Residue Changes in a 71-Residue Minibinder Against an N-Acetyltransferase

The target is an N-acetyltransferase from Eubacteriales.

Target sequence: MYQYYKGLLIREGIEGIAPELLRGLYEKIGWCGKELPQRQNEKFTEALRNSAWGFTVWNKEELVGMVRVVSDKVMVASVQDLMILPEYRRKGLGSFLISLCLQKLPCGNWSARTTPENYEFYRKCGFSMPDSQNVTMVYDGYMLAGKRGDR

Starting binder sequence: MSAKEVARELVKEEFGDEFSKKIQEMIANDIFKKAQEIAEESDDKKSKKSQKGIEKIIKKLVKKLKKQANQ

Predicted complex (target, then binder):
């Protein structure tokens, strides 16, 4: 659905976004080069299509932020691709988007993979490091494929 | 005029100066779909599921969004 946050239009939904807008957001964030190959555009579109929910943020026709959630919609959820253009940061938009995501599965087991610089952001959103009862194991298929030259 | 066309016209009327035709179409489609969902989830009578009932829901959703835009 739609709502406004500090003059920005927030859309509940990540489907139907033109590939050039999505590429523009990724390029400005620095996640890809200026000329994203057609095949990679299709992969981003497919990833969004298979995401359980998410939100996009608009300033007129410009896509200025998004977040997507991968989830079984019952037990677990993962925050993916939280992106906000630099000029729209530090206005509470990031935490607002996370709160909207969490409201869709409030009793779920949530995770987010982030960098040390963003630890406090996620902690203020209610995330914490795993306790000593459990560990998180990671298999980085992308990095391993890169080391072998398979990507 | 169909309920989807009502959504397009209301979005154009309320947001035509703010958004391109492409974005207006996205908003109108989303609002129409949400109005259908609200009508289907309703315990209310058959009249809410009619084209006229869906149109009432559309008007409500557009008005609510415009009110937020003006705050």
């Amino acid at each position: 659905m739609y709502q406004y946050y500090k003059g920005l239009l927030i859309r509940e939904g990540i489907e139907g976004i033109a590939p050039e807008l999505l590429r523009g957001l990724y390029e400005k964030i620095g996640w890809c080069g200026k000329e994203l190959p057609q095949r990679q555009n299709e992969k981003f579109t497919e990833a969004l299509r298979n995401s359980a929910w998410g939100f996009t943020v608009w300033n007129k026709e410009e896509l200025v932020g998004m977040v997507r959630v991968v989830s079984d919609k019952v037990m677990v959820a993962s925050v993916q691709d939280l992106m906000i253009l630099p000029e729209y940061r530090r206005k509470g938009l990031g935490s607002f988007l996370i709160s909207l995501c969490l409201q869709k599965l409030p009793c779920g087991n949530w995770s987010a993979r982030t960098t040390p610089e963003n630890y406090e952001f996620y902690r203020k959103c209610g995330f914490s490091m795993p306790d000593s009862q459990n560990v998180t194991m990671v298999y980085d298929g992308y990095m391993l494929a890169g080391k072998r030259g398979d990507r | 005029m169909s309920a989807k066309e009502v959504a397009r016209e209301l979005v154009k009327e309320e947001f035509g100066d703010e958004f391109s035709k492409k974005i207006q179409e996205m908003i109108a489609n989303d609002i129409f779909k949400k109005a259908q969902e609200i009508a289907e989830e309703s315990d209310d009578k058959k009249s809410k599921k009619s084209q006229k009932g869906i149109e009432k829901i559309i008007k409500k959703l557009v008005k609510k969004l415009k009110k937020q835009a003006n705050q």

Every structure here is a computer model, and every statement about binding is a prediction derived from such models, not a laboratory measurement.

1. The first variant carries two changes, glycine in place of Lys49 and phenylalanine in place of Leu61, and its predicted affinity is higher than the starting design's. Position 49 lies in a loop and has no steady contact with the target before or after. Position 61 is on the binder's third helix, where Leu61 also lacks a steady contact, but Phe61 packs against the target's Met1. The larger nonpolar side chain probably helps by covering Met1, though the two changes are not separated. This variant becomes the current lead.

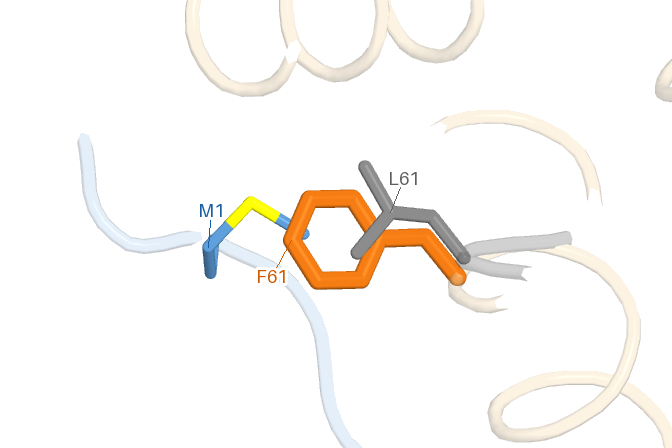
Close-up of phenylalanine in place of Leu61, with the old side chain in gray, the new one in orange and the target's Met1 in blue. These views use one predicted model apiece and draw its polar contacts as dashes; only those that persist from model to model count as bonds in the text.

2. The next variant has proline in place of Gln68, and predicted affinity is much lower. In the current lead, Gln68 sits on the third helix, packs against the target's Gln3 and Tyr4, and hydrogen-bonds through its side chain to the backbone of Tyr4. Pro68 keeps none of this, and the binder's Leu65 also loses its contacts with the target's Gln3, Tyr4 and Leu9. A likely reason is that proline's side chain has no polar group to replace the lost hydrogen bond. The current lead stays.

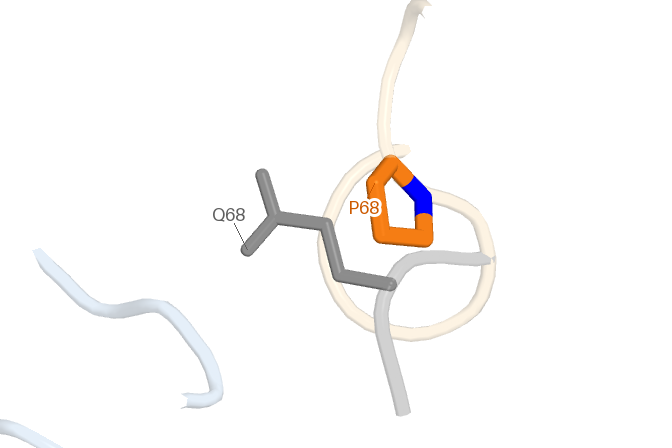
Close-up of proline in place of Gln68, with the old binder laid onto the new pose and no target residue close enough to be drawn.

3. With phenylalanine in place of Met26, predicted affinity is lower. Met26, on the second helix, lies against the target's Arg11 and Trp58. Phe26 still touches Arg11 but exchanges Trp58 for Gly16, while the binder's Ile23 loses Trp58 and its Leu65 loses Leu9. The bulkier, rigid ring may fit less well here than methionine's flexible chain. The current lead is unchanged.

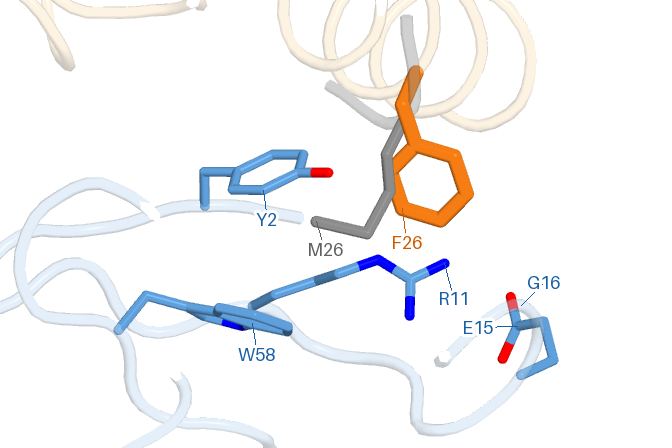
Close-up of phenylalanine in place of Met26, with the target's Tyr2, Arg11, Glu15, Gly16 and Trp58 drawn.

4. This variant combines glutamate in place of Ile27 with tyrosine in place of Phe61, and its predicted affinity is much lower. On the second helix, Ile27 packs against the target's Tyr2 and Leu9; on the third, Phe61 covers Met1. The model of the variant is too uncertain to say what either new side chain touches. A negative charge facing Leu9 is a plausible cause, but the pair leaves the blame unassigned. The current lead stands.

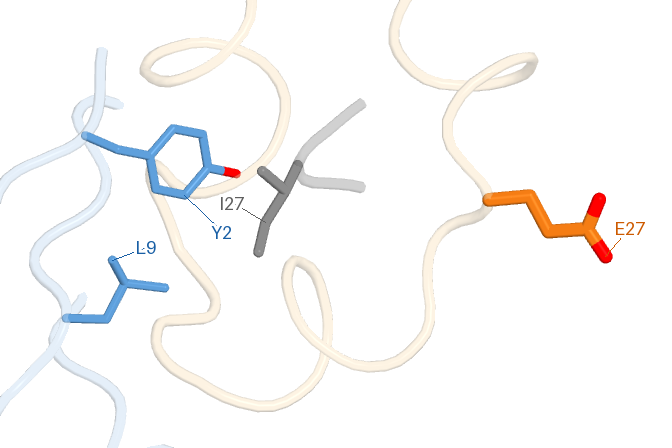
Close-up of glutamate in place of Ile27, with the variant laid onto the earlier design's pose and the target's Tyr2 and Leu9 drawn.

5. Tyrosine in place of Phe61 appears again, now with aspartate in place of Gln68, and predicted affinity is about the same as the current lead's. Tyr61 keeps the contact with the target's Met1 and adds a hydrogen bond to the backbone of Tyr2. Asp68 still bonds to the backbone of Tyr4 but no longer touches Gln3. Elsewhere the binder's Phe15 gains Tyr4 and its Leu65 loses Leu9. Preserving a polar side chain at 68 may be what keeps that bond in place. With no improvement, the current lead is kept.

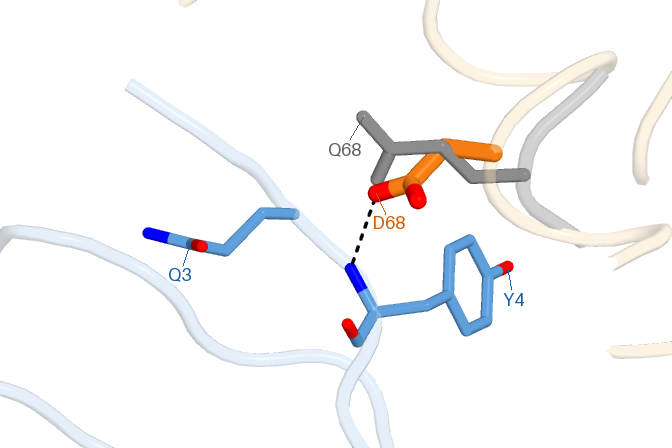
Close-up of aspartate in place of Gln68, with the target's Gln3 and Tyr4 drawn.

6. Here tyrosine in place of Lys34 is paired with histidine in place of Leu65, and predicted affinity drops a great deal. Lys34, on the second helix, lies against the target's Met1. Leu65, on the third, touches Tyr2, Gln3, Tyr4 and Leu9. The variant's pose is not reliable enough to read new contacts from. Histidine is more polar than leucine, which may suit this broad contact poorly, but the changes cannot be told apart. The current lead remains.

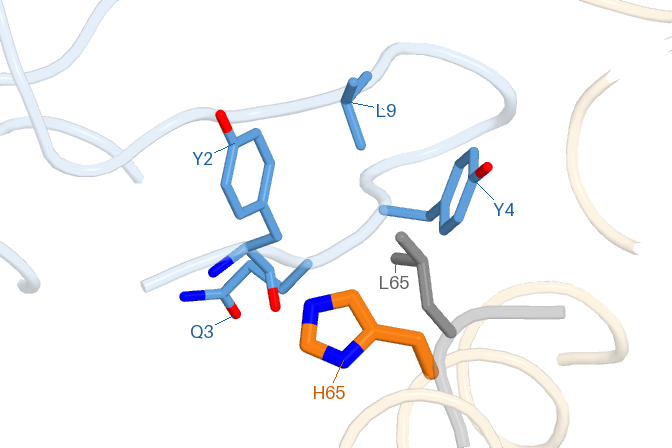
Close-up of histidine in place of Leu65, with the target's Tyr2, Gln3, Tyr4 and Leu9 drawn.

7. Two changes on the second helix, methionine in place of Ile23 and methionine in place of Ile27, give a higher predicted affinity. Met23 keeps the target's Trp58 and adds Glu61; Met27 keeps Tyr2 but gives up Leu9. The binder's Phe61 now reaches Tyr2 as well, while its Met26 loses Trp58 and its Leu65 loses Leu9. Methionine's longer, flexible nonpolar chain may adapt better to this surface, although contacts are both won and lost and the two changes come together. This variant becomes the current lead.

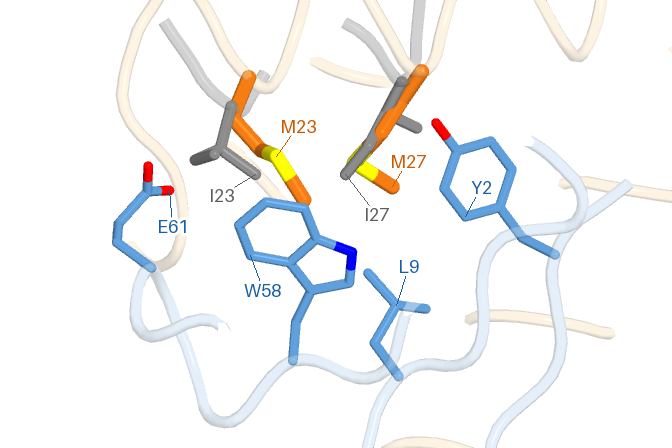
Close-up of methionine in place of both Ile23 and Ile27, with the target's Tyr2, Leu9, Trp58 and Glu61 drawn.

8. With tyrosine in place of Ile31, predicted affinity is essentially unchanged. Ile31, on the second helix, makes only marginal contact with the target's Tyr2, whereas Tyr31 packs against both Met1 and Tyr2. The binder's Met26 regains Trp58 and its Leu65 regains Leu9, but Met23 loses Glu61 and Phe61 loses Tyr2. The larger ring's added contact is perhaps offset by these losses. The current lead is retained.

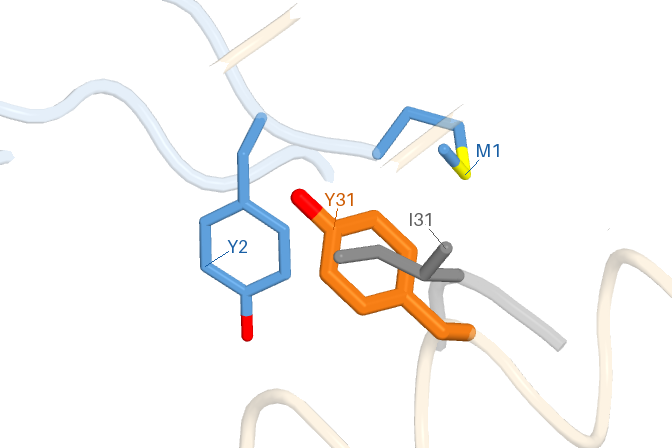
Close-up of tyrosine in place of Ile31, with the target's Met1 and Tyr2 drawn.

9. This variant has tyrosine in place of Phe19 and tryptophan in place of Asp30, and predicted affinity is much lower. Phe19, in a loop, packs against the target's Leu9 and Lys60. Asp30, on the second helix, hydrogen-bonds to Tyr2 and forms a salt bridge with Arg11, despite lying near the like-charged Glu15. No dependable pose shows what replaces these contacts. Tryptophan carries no charge to pair with Arg11, a likely part of the loss, but Tyr19 may contribute too. The current lead holds.

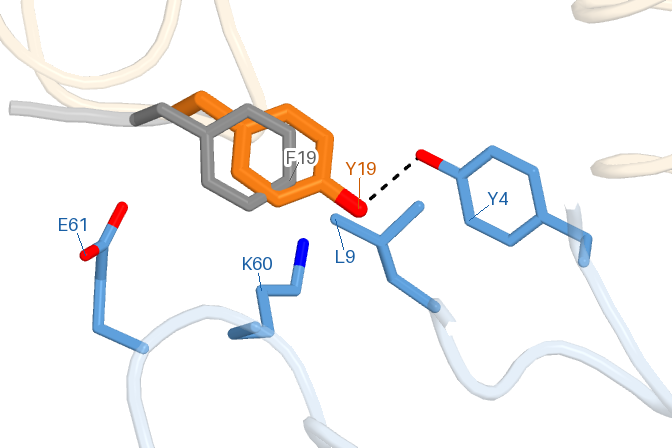
Close-up of tyrosine in place of Phe19, with the target's Tyr4, Leu9, Lys60 and Glu61 drawn.

10. Glutamine in place of Met23 leaves predicted affinity much lower. Met23 packs against the target's Trp58 and Glu61; Gln23 keeps only Glu61. The binder's Asp30 also moves out of its close approach to Glu15, which by itself should not hurt. Because this is a single change, the drop belongs to position 23, and the probable reason is that a polar side chain is a poor partner for the large nonpolar surface of Trp58. The current lead does not change.

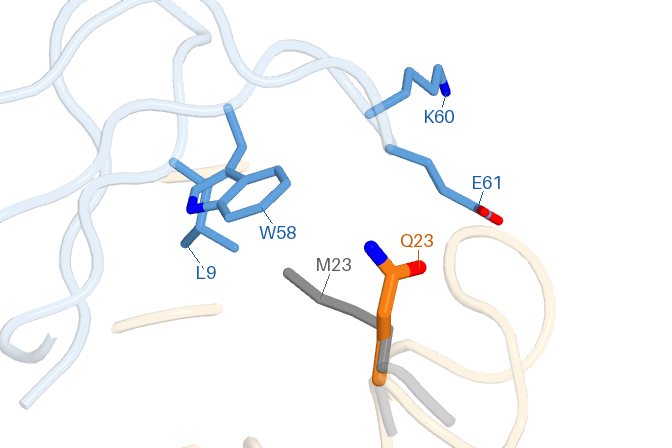
Close-up of glutamine in place of Met23, with the target's Leu9, Trp58, Lys60 and Glu61 drawn.

11. The changes here are asparagine in place of Ser20 and arginine in place of Leu65, and predicted affinity is again much lower. Ser20, in a loop, hydrogen-bonds to the target's Glu61 through both its backbone and its side chain. Leu65 packs against Tyr2, Gln3 and Tyr4. The model gives no trustworthy placement for either new residue. Arginine's size and charge may be out of place where leucine sat, but the share owed to Asn20 is unknown. The current lead is kept.

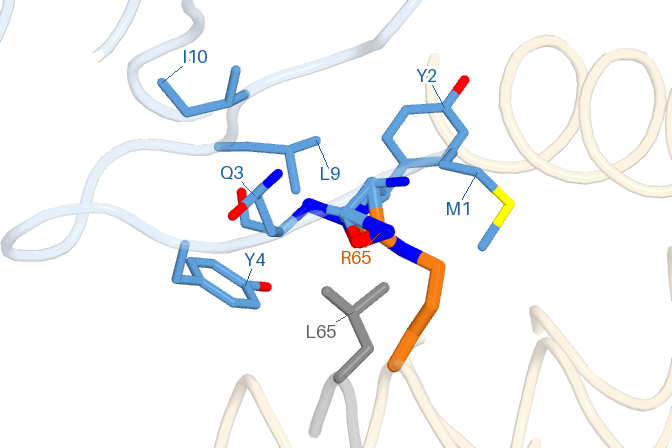
Close-up of arginine in place of Leu65, with the target's Met1, Tyr2, Gln3, Tyr4, Leu9 and Ile10 drawn.

12. With histidine in place of Phe61, predicted affinity is higher. His61 still packs against the target's Met1 and Tyr2, and its side chain adds a hydrogen bond to the backbone of Tyr2. The binder's Ile31 now packs against Tyr2 too, while Lys34 comes near the like-charged Lys104. Histidine probably suits this spot by being both aromatic and polar. The bond alone may not account for the gain, since Tyr61 formed it without improvement when paired with Asp68. This variant becomes the current lead.

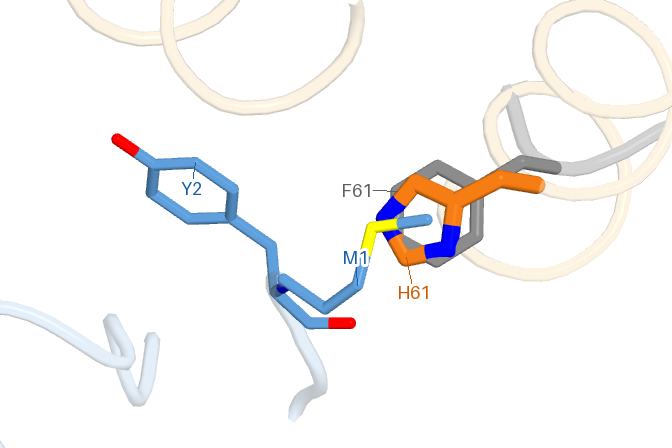
Close-up of histidine in place of Phe61, with the target's Met1 and Tyr2 drawn.

13. Glycine in place of Ser20 and isoleucine in place of Leu65 together give a lower predicted affinity. Gly20 keeps the backbone hydrogen bond to the target's Glu61 but has no side chain to make the second one. Ile65 holds Tyr2 and Tyr4 but loses Gln3. The binder's Met26 gains Trp58 and its Met27 gains Leu9, while Phe19 loses Glu61 and Lys34 moves away from Lys104. The missing side-chain bond may matter, but neither change is isolated. The current lead stays in place.

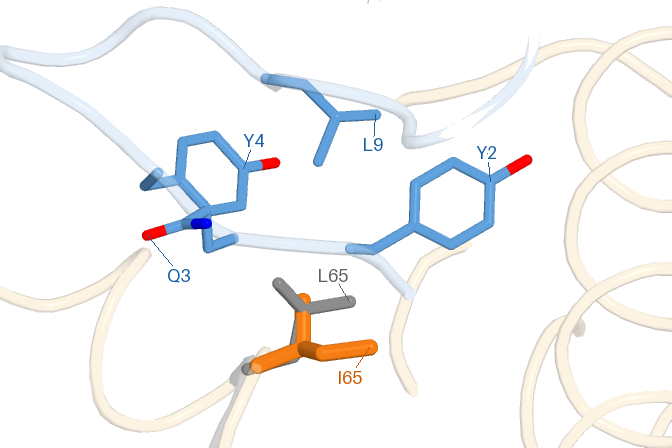
Close-up of isoleucine in place of Leu65, with the target's Tyr2, Gln3, Tyr4 and Leu9 drawn.

14. This variant puts tyrosine in place of His61 and methionine in place of Leu65, and its predicted affinity is much lower. Tyr61 keeps Met1 and the hydrogen bond to the backbone of the target's Tyr2, but no longer packs against Tyr2. Met65 retains only Tyr2, losing Gln3 and Tyr4. The binder's Phe15 gains Tyr4, Phe19 loses Glu61, and Lys34 is no longer near Lys104. The reduced packing on the third helix is a likely cause, shared between the two changes. The current lead is unaltered.

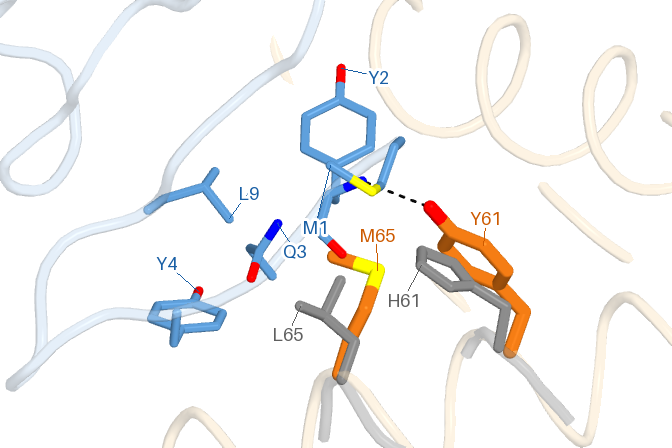
Close-up of methionine in place of Leu65 and tyrosine in place of His61, with the target's Met1, Tyr2, Gln3, Tyr4 and Leu9 drawn.

15. Isoleucine in place of Met27 and arginine in place of Ala69 result in a lower predicted affinity. Ile27 still packs against the target's Tyr2, and Arg69, on the third helix, still packs against Tyr4, as Ala69 does. The binder's Phe15 even gains Tyr4. The contacts therefore do not explain the decline, and it cannot be assigned to either change. The current lead remains.

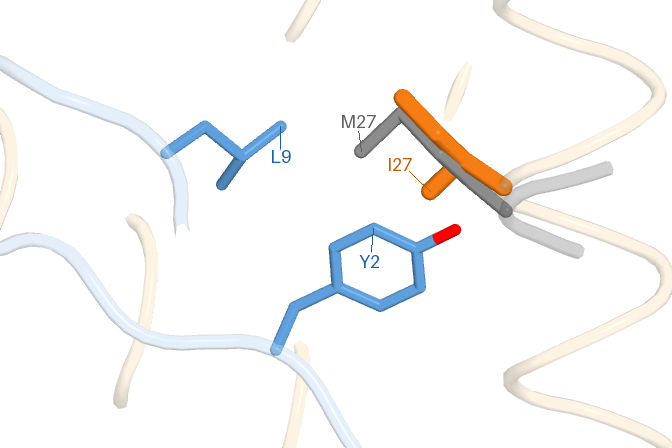
Close-up of isoleucine in place of Met27, with the target's Tyr2 and Leu9 drawn.

16. Glutamate in place of Leu65 comes with alanine in place of Gln68, and predicted affinity is much lower. Glu65 packs against the target's Tyr2 and Gln3 and hydrogen-bonds to the backbone of Tyr4, but Ala68 has only a trace of contact with Tyr4. The binder's Phe15 gains Tyr2 and Tyr4 and its Met26 gains Gly16, yet Asp30 loses both its hydrogen bond to Tyr2 and its packing there. Alanine is probably too small and nonpolar to do glutamine's work, though Glu65 may be equally at fault. The current lead is kept.

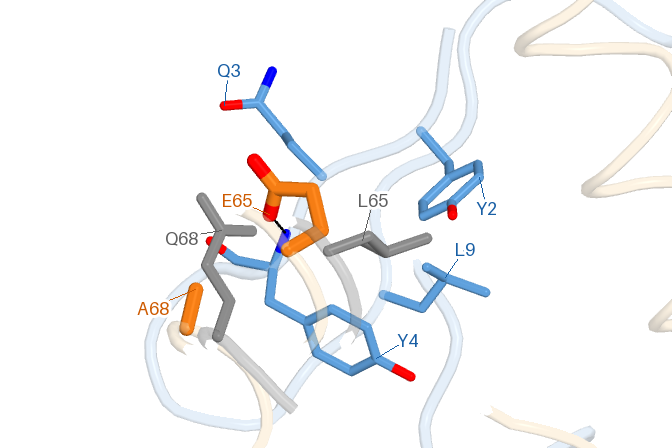
Close-up of glutamate in place of Leu65 and alanine in place of Gln68, with the target's Tyr2, Gln3, Tyr4 and Leu9 drawn.

17. Phenylalanine in place of Met27 is joined by glutamine in place of His61, and predicted affinity falls far below the current lead's. Phe27 keeps the target's Tyr2 and gains Leu9. Gln61, however, has no steady contact, so the packing on Met1 and Tyr2 and the hydrogen bond to the backbone of Tyr2 all disappear. Lys34 also moves away from Lys104. Losing the aromatic ring at 61 is a plausible reason, but Phe27 is not cleared. The current lead stands.

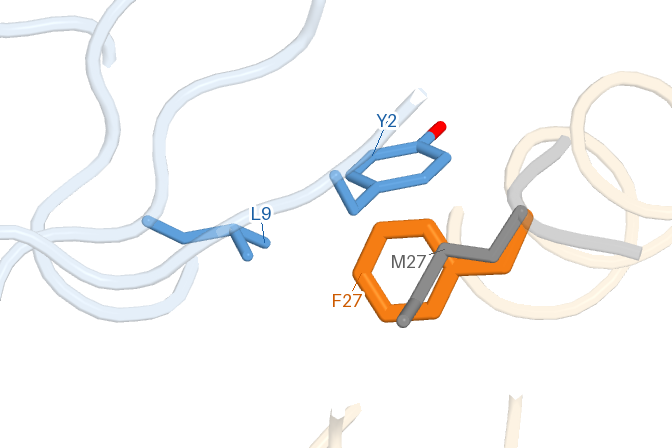
Close-up of phenylalanine in place of Met27, with the target's Tyr2 and Leu9 drawn.

The best design overall is variant 12. It differs from the starting design by methionine in place of Ile23 and Ile27, glycine in place of Lys49 and histidine in place of Leu61, and its predicted affinity is much higher than the starting design's.

Final binder sequence: MSAKEVARELVKEEFGDEFSKKMQEMMANDIFKKAQEIAEESDDKKSKGSQKGIEKIIKKHVKKLKKQANQ

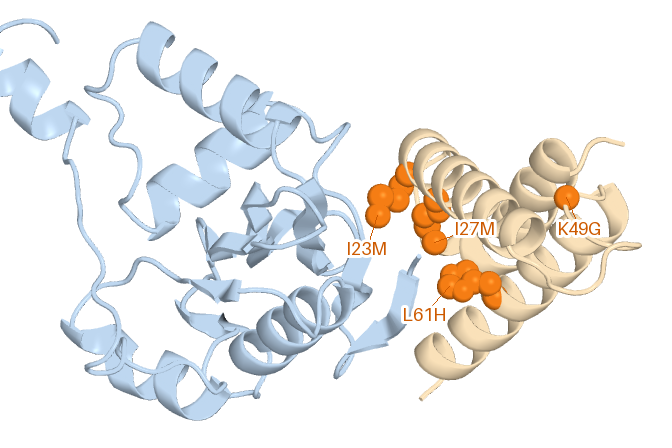
The whole final complex, with the target in pale blue, the binder in pale orange and the side chains that differ from the start shown as orange spheres.

What the predictions favor is a binder whose second and third helices cover the target's Met1 to Tyr4 strand and reach across to Arg11 and Trp58. Position 23 needs a nonpolar side chain against Trp58: methionine serves, and glutamine alone costs much. Position 26 favors methionine over phenylalanine. At 27, methionine is the best supported choice, but every change there was paired with another. Position 61 favors an aromatic residue that can also hydrogen-bond to the backbone of Tyr2, with histidine ahead of phenylalanine; tyrosine and glutamine were seen only in pairs.

Position 68 needs a polar side chain that can bond to the backbone of Tyr4. Proline alone is very harmful, while aspartate is tolerated alongside Tyr61. Leucine is the safest choice at 65, since histidine, arginine, isoleucine, methionine and glutamate all accompany losses, though never alone. Asp30, Phe19 and Ser20 are best kept for their contacts with Arg11, Leu9 and Glu61, with the same caution about paired changes. Position 31 accepts isoleucine or tyrosine equally. The main things to avoid are polar side chains against Trp58 and the loss of the hydrogen bond at 68.